Interviewer: The target is a DUF4440 domain-containing protein from the Rhodococcus erythropolis group, or possibly one domain of it: MTHARTPADLHRLFGGALERRDLEALISLFDDEAVLDMGGELVSGQDNLRDALSAYLALDLTMEISTRSVHESGGIALLAAEWKSAPRTNPSLISEGVSVEVARRQPDGRWLFLVDVPSFGAN

The starting design is a 67-residue minibinder: MMTFEERYEDFKRRFERLIESGKINEQDAFILKVLMRIFERYRDSRSGPEVTVLFRIIEDFLEEFER

The two are predicted to dock like this:
């Protein structure tokens, strides 16, 4: 399984896993302690994250993600990305926004998401 | 031992000082603003463990810039 060697790799790997509809690849990008904002509520715990990401995959969205910024210090990184998505069945219904993430480096050198707020701001 | 509200006000004060000092760039300031807004948004949440994760992350982040 491909893993993130830099914090910014997380955005690329996330986008790729979404395009492939690969739930296990998506889950593998999240720290065991990760929290994810889904619909304005934070979820945590691997079972809950799996349920949330599975529901997200069912939306069958295209996704373009471009890393906007990375600030890395002490094994912690703050990331922001610009994203654009649309349902495959109706590509004219474009949504876009800015995500903010916190990533944490693991003992083996992999980077994993610890906090993910996918739809924090518009424009 | 600090209460949740005391922790929130402490974070707010430290964030304001970092902004005023010019020690962080525009993108890091934006990220800090986002993290504080997330923290504030969820402080009354039923999700206590998740809020604790946010608290630890914000604390670590503030300390890194304050060095």
């Amino acid at each position: 399984m491909t893993h993130a060697r830099t914090p910014a790799d997380l955005h690329r790997l996330f986008g790729g896993a979404l395009e492939r509809r690969d739930l296990e690849a998506l889950i593998s990008l999240f720290d065991d302690e990760a929290v994810l904002d889904m619909g304005g509520e934070l979820v945590s715990g691997q079972d809950n994250l799996r349920d949330a990401l599975s529901a997200y995959l069912a939306l069958d969205l295209t996704m373009e993600i471009s890393t906007r910024s990375v600030h890395e210090s002490g094994g912690i990184a703050l990331l922001a990305a610009e994203w654009k998505s649309a349902p495959r069945t109706n590509p004219s219904l474009i949504s876009e926004g800015v995500s903010v993430e916190v990533a944490r480096r693991q003992p083996d050198g992999r980077w994993l998401f610890l906090v993910d707020v996918p739809s924090f701001g518009a424009n | 031992m600090m209460t949740f509200e005391e922790r929130y006000e402490d974070f707010k004060r430290r964030f304001e000082r970092l902004i005023e000092s010019g020690k962080i760039n525009e993108q890091d300031a934006f990220i800090l603003k986002v993290l504080m807004r997330i923290f504030e948004r969820y402080r009354d949440s039923r999700s206590g463990p998740e809020v604790t994760v946010l608290f630890r992350i914000i604390e670590d982040f503030l300390e890194e810039f304050e060095r």

Where do they meet?

Designer: The binder's second and third helices lie across a largely hydrophobic surface of target strands, including V35, L42, L78, V102, L114 and V115, with F120 on a loop. Polar contacts surround it: binder D28 hydrogen bonds to target H71, while binder R41 and R56 form salt bridges with target D37 and E33. All structures and binding effects here come from computation, not measurement. Each trial alters the template, meaning the best design so far.

Interviewer: What's the verdict on I to F at binder position 31?

Designer: Neutral, with predicted binding about unchanged. On helix 2, I31 rests against target L78. The larger ring also reaches target H71, E72, S73, I76 and A77, but touching more residues brings no clear gain. The template keeps isoleucine.

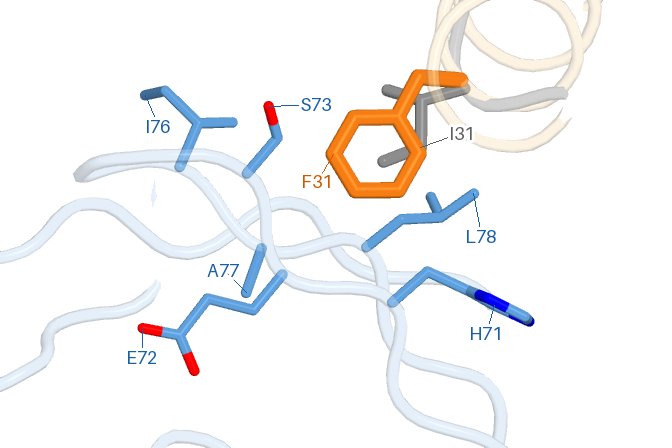
I to F at position 31 near target H71, S73, I76 and L78, with the old side chain gray, the new one orange and target residues blue. Each close-up shows one of several predicted models, with close polar atoms joined by dashes; the text counts only contacts that most of the models share.

Interviewer: Do Q to L at position 27, I to V at 31 and R to Y at 56 improve complementarity with the target?

Designer: No, predicted binding worsens. In the template, Q27 grazes target S69, I31 meets target L78, and R56 pairs with target E33. The variant has no reliable placement. Losing a charge pair and shortening a hydrophobic side chain could both matter, but I can't separate the swaps.

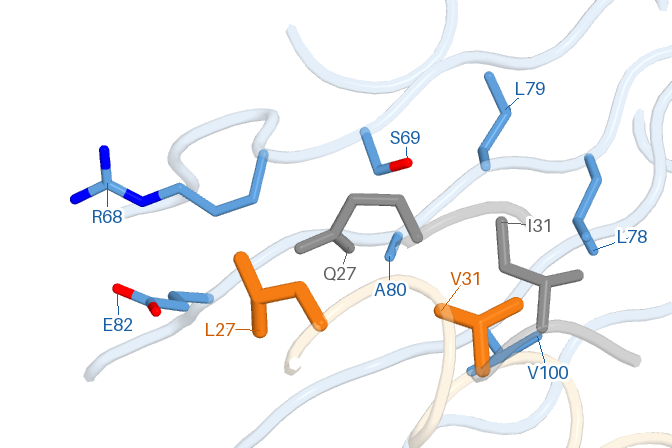
I to V at position 31 and Q to L at 27, with target S69, L78 and A80.

Interviewer: Does D to H at position 28 help or hurt?

Designer: It's predicted to hurt. Binder D28 lies against target H71 and hydrogen bonds to it. With histidine, the binder's position becomes uncertain. I infer that a small carboxylate suits this polar edge better than a ring does.

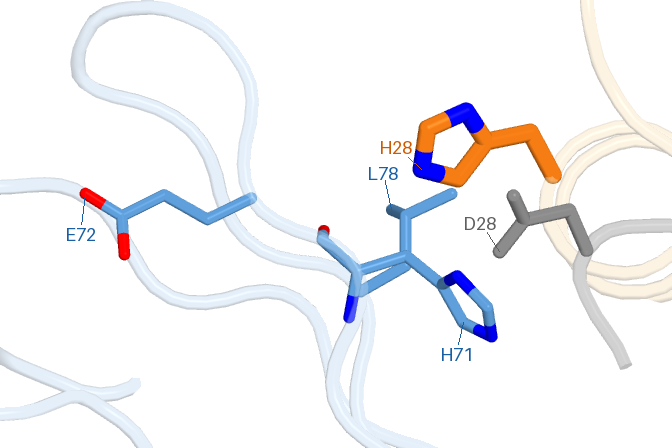
D to H at position 28, with target H71, E72 and L78.

Interviewer: How would V to R at position 53 change the binder's engagement with the target?

Designer: It greatly strengthens predicted engagement, and this becomes the template. On helix 3, V53 touches only target V35. Arginine keeps that contact and reaches target E33 to form a salt bridge, so its long stem and charged tip plausibly suit a hydrophobic spot beside an acid. Elsewhere, binder Q27, F30 and V51 gain contacts with target H71, L78 and L42 respectively, although binder E50 loses its contact with target V35 and some of its hold on S44.

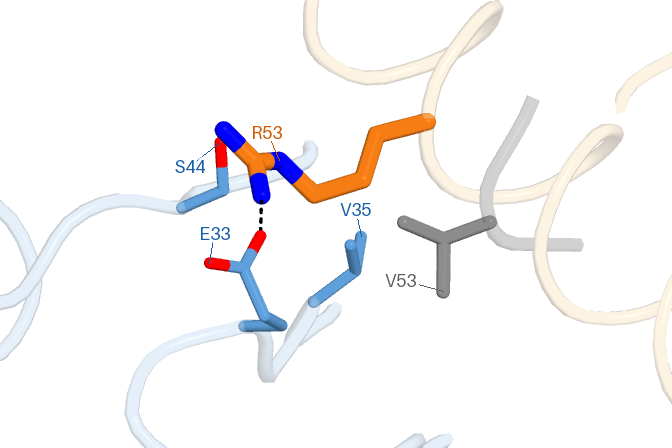
V to R at position 53, with target E33, V35 and S44.

Interviewer: My colleague thinks I to F at position 57 binds more poorly than the template. Is that true?

Designer: Your colleague is right, by a large predicted margin. Both side chains sit against target L114 and V115, so the ring finds no new partner. Despite some gains elsewhere, binder R53 loses its salt bridge and binder F61 loses target V102. The extra bulk may disturb how helix 3 settles.

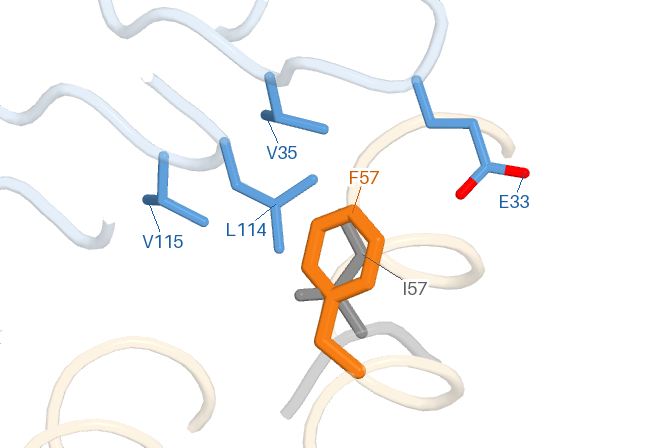
I to F at position 57, with target V35, L114 and V115.

Interviewer: Does F to Y at position 61 push affinity up or down?

Designer: Far down, in the prediction. Binder F61 nestles among target I76, V102, R104 and L114, while tyrosine retains only I76. The salt bridges from binder R53 to target E33 and binder E64 to target R104 also go. In this template, the added hydroxyl seems hard to accommodate.

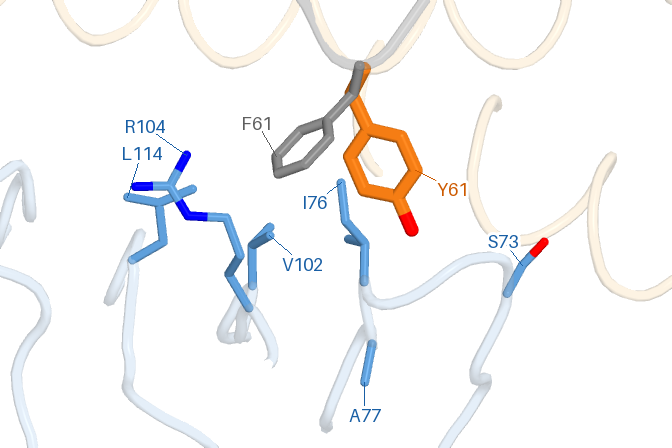
F to Y at position 61, with target I76, V102, R104 and L114.

Interviewer: What's the verdict on V to F at position 34, R to E at 53 and F to W at 61?

Designer: Unfavourable, with much weaker predicted binding and no dependable docking. Template V34 touches target L78 and F120, and both it and F61 become bulkier. Glutamate at 53 also puts a negative charge where arginine pairs with target E33. Crowding and repulsion are both plausible, but neither is isolated.

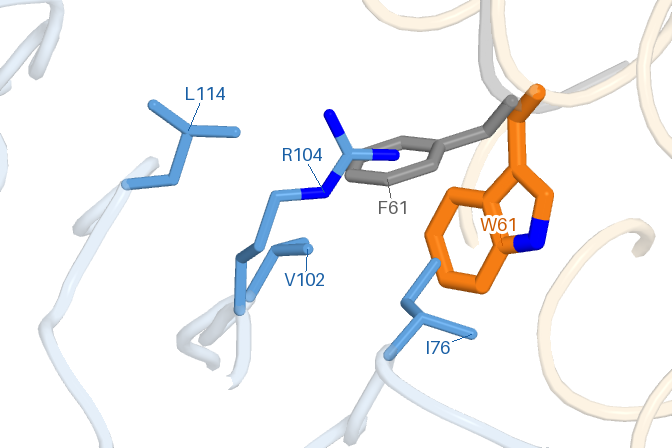
F to W at position 61, overlaid on the earlier pose, with target I76, V102, R104 and L114.

Interviewer: Does E to I at position 50 improve complementarity?

Designer: No, predicted binding worsens sharply. Binder E50, on helix 3, contacts target L42 and V43, and isoleucine keeps only L42. The R53 salt bridge disappears, as does the contact between binder I57 and target V115. Having hydrophobic neighbours apparently doesn't mean a position wants a hydrophobic residue.

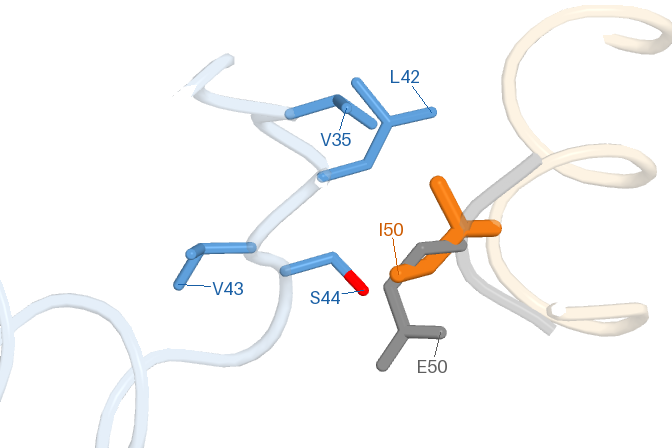
E to I at position 50, with target V35, L42, V43 and S44.

Interviewer: Do D to N at position 28, R to V at 37 and R to Y at 53 help or hurt?

Designer: They hurt predicted binding badly. In the template, D28 now hydrogen bonds to target S73, R37 leans on target F120, and R53 pairs with target E33. All these charges vanish together, and no trustworthy arrangement emerges, so I can't single out a cause.

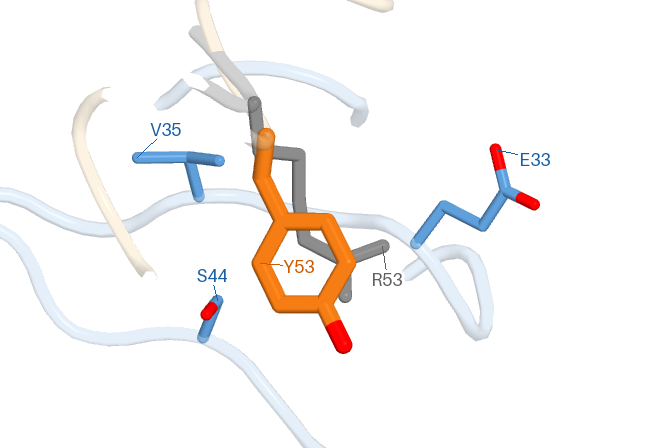
R to Y at position 53, with target E33, V35 and S44.

Interviewer: How would R to W at position 37 alone change engagement?

Designer: It weakens predicted engagement considerably. Tryptophan touches target F120 just as arginine does. The losses are over on helix 3, where binder V51 leaves target L42 and binder F61 leaves target V102 and R104. The local contacts don't explain this.

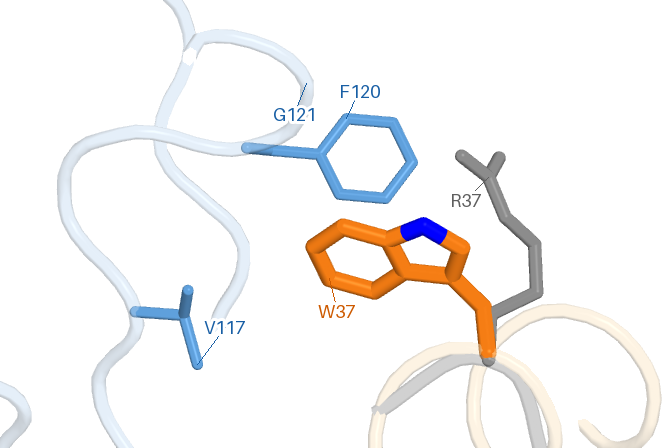
R to W at position 37, with target V117, F120 and G121.

Interviewer: My colleague expects poorer binding from Q to K at position 27, R to W at 41 and E to D at 64. Do you agree?

Designer: Yes, it's predicted to be far poorer, with no well-defined binding position. Template Q27 and R41 hydrogen bond to the target backbone at E72 and S119 respectively, and E64 pairs with target R104. These interactions depend on reach and geometry, which every swap here alters, though their individual costs are unknown.

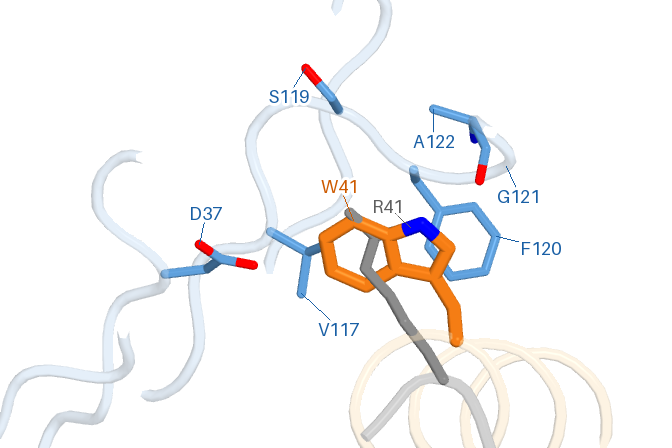
R to W at position 41, overlaid on the earlier pose, with target D37, V117, S119 and F120.

Interviewer: Do E to I at position 50, R to I at 53 and E to M at 64 push affinity up or down?

Designer: Steeply down, as modelled, and the binder shifts. Position 50 trades target V43 for V35 and V115 while keeping L42. I53 touches target E33 and L114 but cannot form arginine's salt bridge, and M64 meets target G74 instead of pairing with R104. The new hydrophobic contacts don't seem to repay the lost polar ones.

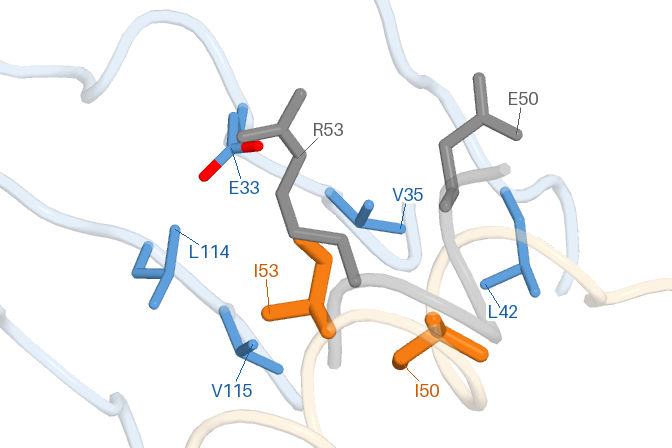
E to I at position 50 and R to I at 53, with the old binder overlaid on the new pose beside target E33, V35, L42, L114 and V115.

Interviewer: What's the verdict on V to K at position 34, R to T at 53 and E to R at 64?

Designer: Very unfavourable in the prediction, and the placement is uncertain. Lysine brings charge to where valine meets target L78 and F120. Threonine can't form a salt bridge with target E33, and arginine at 64 replaces the partner of target R104 with a like charge. Any of these could contribute.

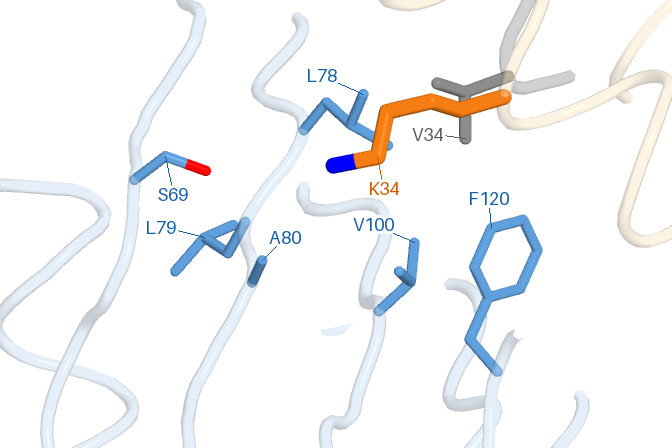
V to K at position 34, overlaid on the earlier pose, with target L78, V100 and F120.

Interviewer: Does E to L at position 50 improve complementarity?

Designer: No, predicted binding is much worse. Leucine keeps target L42, drops V43 and adds V35 and V115. Meanwhile, binder V51 loses target L42, binder L54 loses target V115, and binder R41 loses target V117. As with isoleucine, a hydrophobic side chain here appears to unsettle its neighbours.

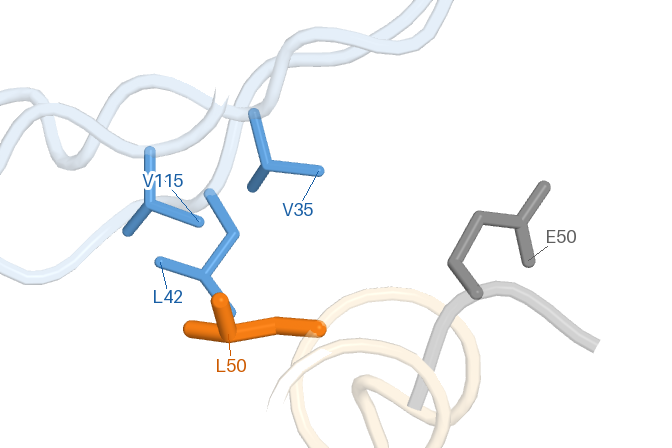
E to L at position 50, with the old binder overlaid on the new pose beside target V35, L42 and V115.

Interviewer: Do Q to N at position 27, V to G at 34 and F to Y at 61 help or hurt?

Designer: They help predicted binding, and all three join the template. N27 preserves glutamine's contact with target H71 and its hydrogen bond to the E72 backbone. G34 only brushes target L78, where valine touches both L78 and F120. Y61 keeps target I76 and L114 but gives up V102 and R104, and binder E64 loses its salt bridge. In return, binder I31 gains target E72 and S73, and binder I38 gains target V100.

Tyrosine alone is predicted to do badly, so context matters. Smaller side chains on helix 2 may let the binder reseat and accommodate it, but no single swap can take the credit.

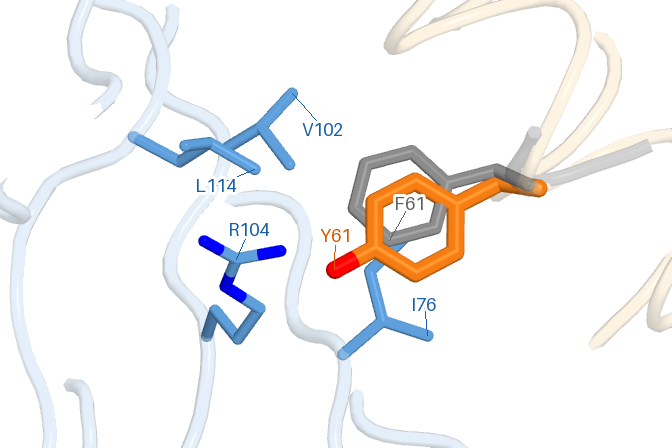
F to Y at position 61, with target I76, V102, R104 and L114.

Interviewer: How would D to S at position 28 change engagement?

Designer: It greatly weakens predicted engagement. Binder D28 hydrogen bonds to target S73, whereas serine bonds to target H71, and the binder moves. Its N27 and F30 leave target H71, with N27 meeting S69 and F30 meeting R68 and A80. Together with the histidine result, this suggests aspartate helps hold this end in place.

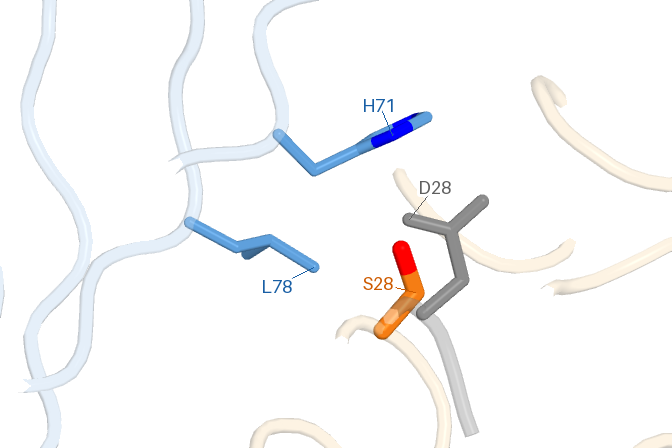
D to S at position 28, with the old binder overlaid on the new pose beside target H71 and L78.

Interviewer: My colleague suspects that L to A at position 32, R to A at 37 and R to K at 41 give poorer binding. Is that so?

Designer: Yes, according to the prediction. Position 32 has no consistent target contact either way, and A37 still touches target F120. K41 keeps target V117 and F120 but loses arginine's salt bridge to target D37 and hydrogen bond to the S119 backbone. Binder F65 also leaves target S73. This trial alone can't say which change matters.

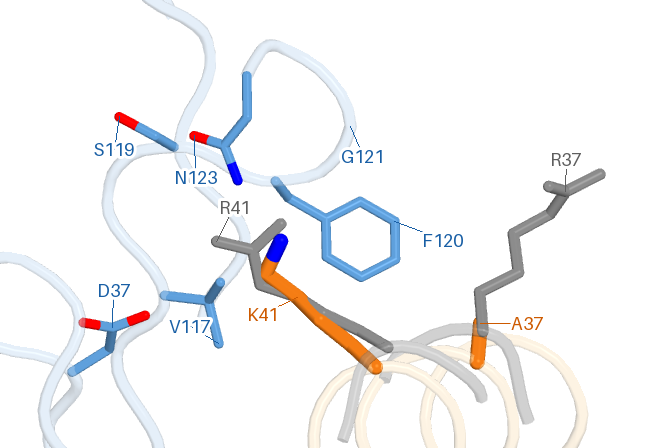
R to K at position 41 and R to A at 37, with target D37, V117, S119 and F120.

Interviewer: Does R to K at position 41 by itself push affinity up or down?

Designer: Neither, the prediction suggests, so the template keeps arginine. Lysine again loses the polar links to target D37 and S119 while staying against V117 and F120. Those links therefore look dispensable here, and the previous decline probably involves one or both alanines, perhaps in combination with lysine.

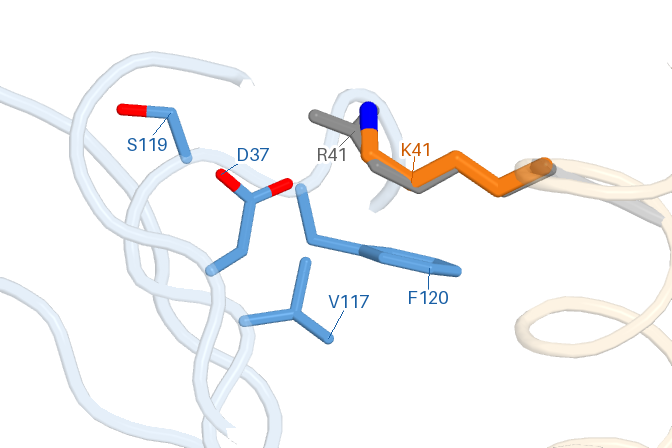
R to K at position 41, with target D37, V117, S119 and F120.

Interviewer: Which design comes out best overall?

Designer: The one with V to R at position 53, Q to N at 27, V to G at 34 and F to Y at 61. It's predicted to bind far better than the start, with a confidently modelled interface: MMTFEERYEDFKRRFERLIESGKINENDAFILKGLMRIFERYRDSRSGPEVTRLFRIIEDYLEEFER

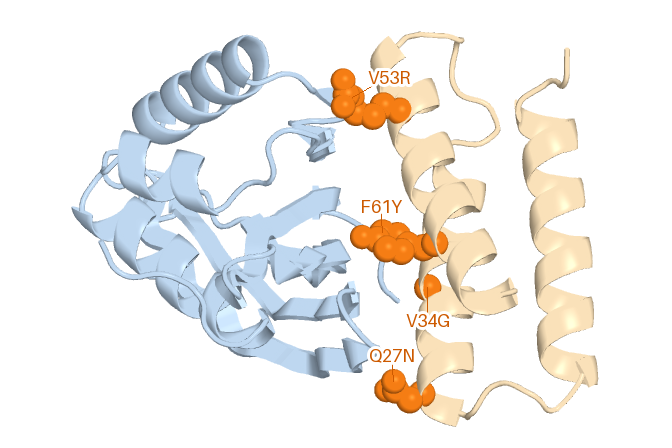
The whole final complex, with the target pale blue, the binder pale orange and side chains that differ from the start as orange spheres.

Interviewer: What does this target want from a binder?

Designer: The predictions favor a hydrophobic centre with polar edges. On helix 2, binder F30 and I31 cover the region around target H71, and I38 meets target V100 and F120. On helix 3, binder V51, L54 and I57 lie along target L42, V115 and L114.

At the edges, they favor aspartate at binder position 28, glutamate at 50 and arginine at 37. Position 41 accepts arginine or lysine, and binder Y42, never varied, hydrogen bonds to target D37. Arginine at 53 gives the clearest gain, although the final model keeps its contact with target V35 without the E33 salt bridge. Tyrosine at 61 is favored only alongside N27 and G34.

They argue against large rings at binder positions 37 and 57, hydrophobic replacements at 50, and removing several charges at once. Even phenylalanine at 31, which touches more of the target, is merely tolerated, so judge each swap by how the whole binder settles.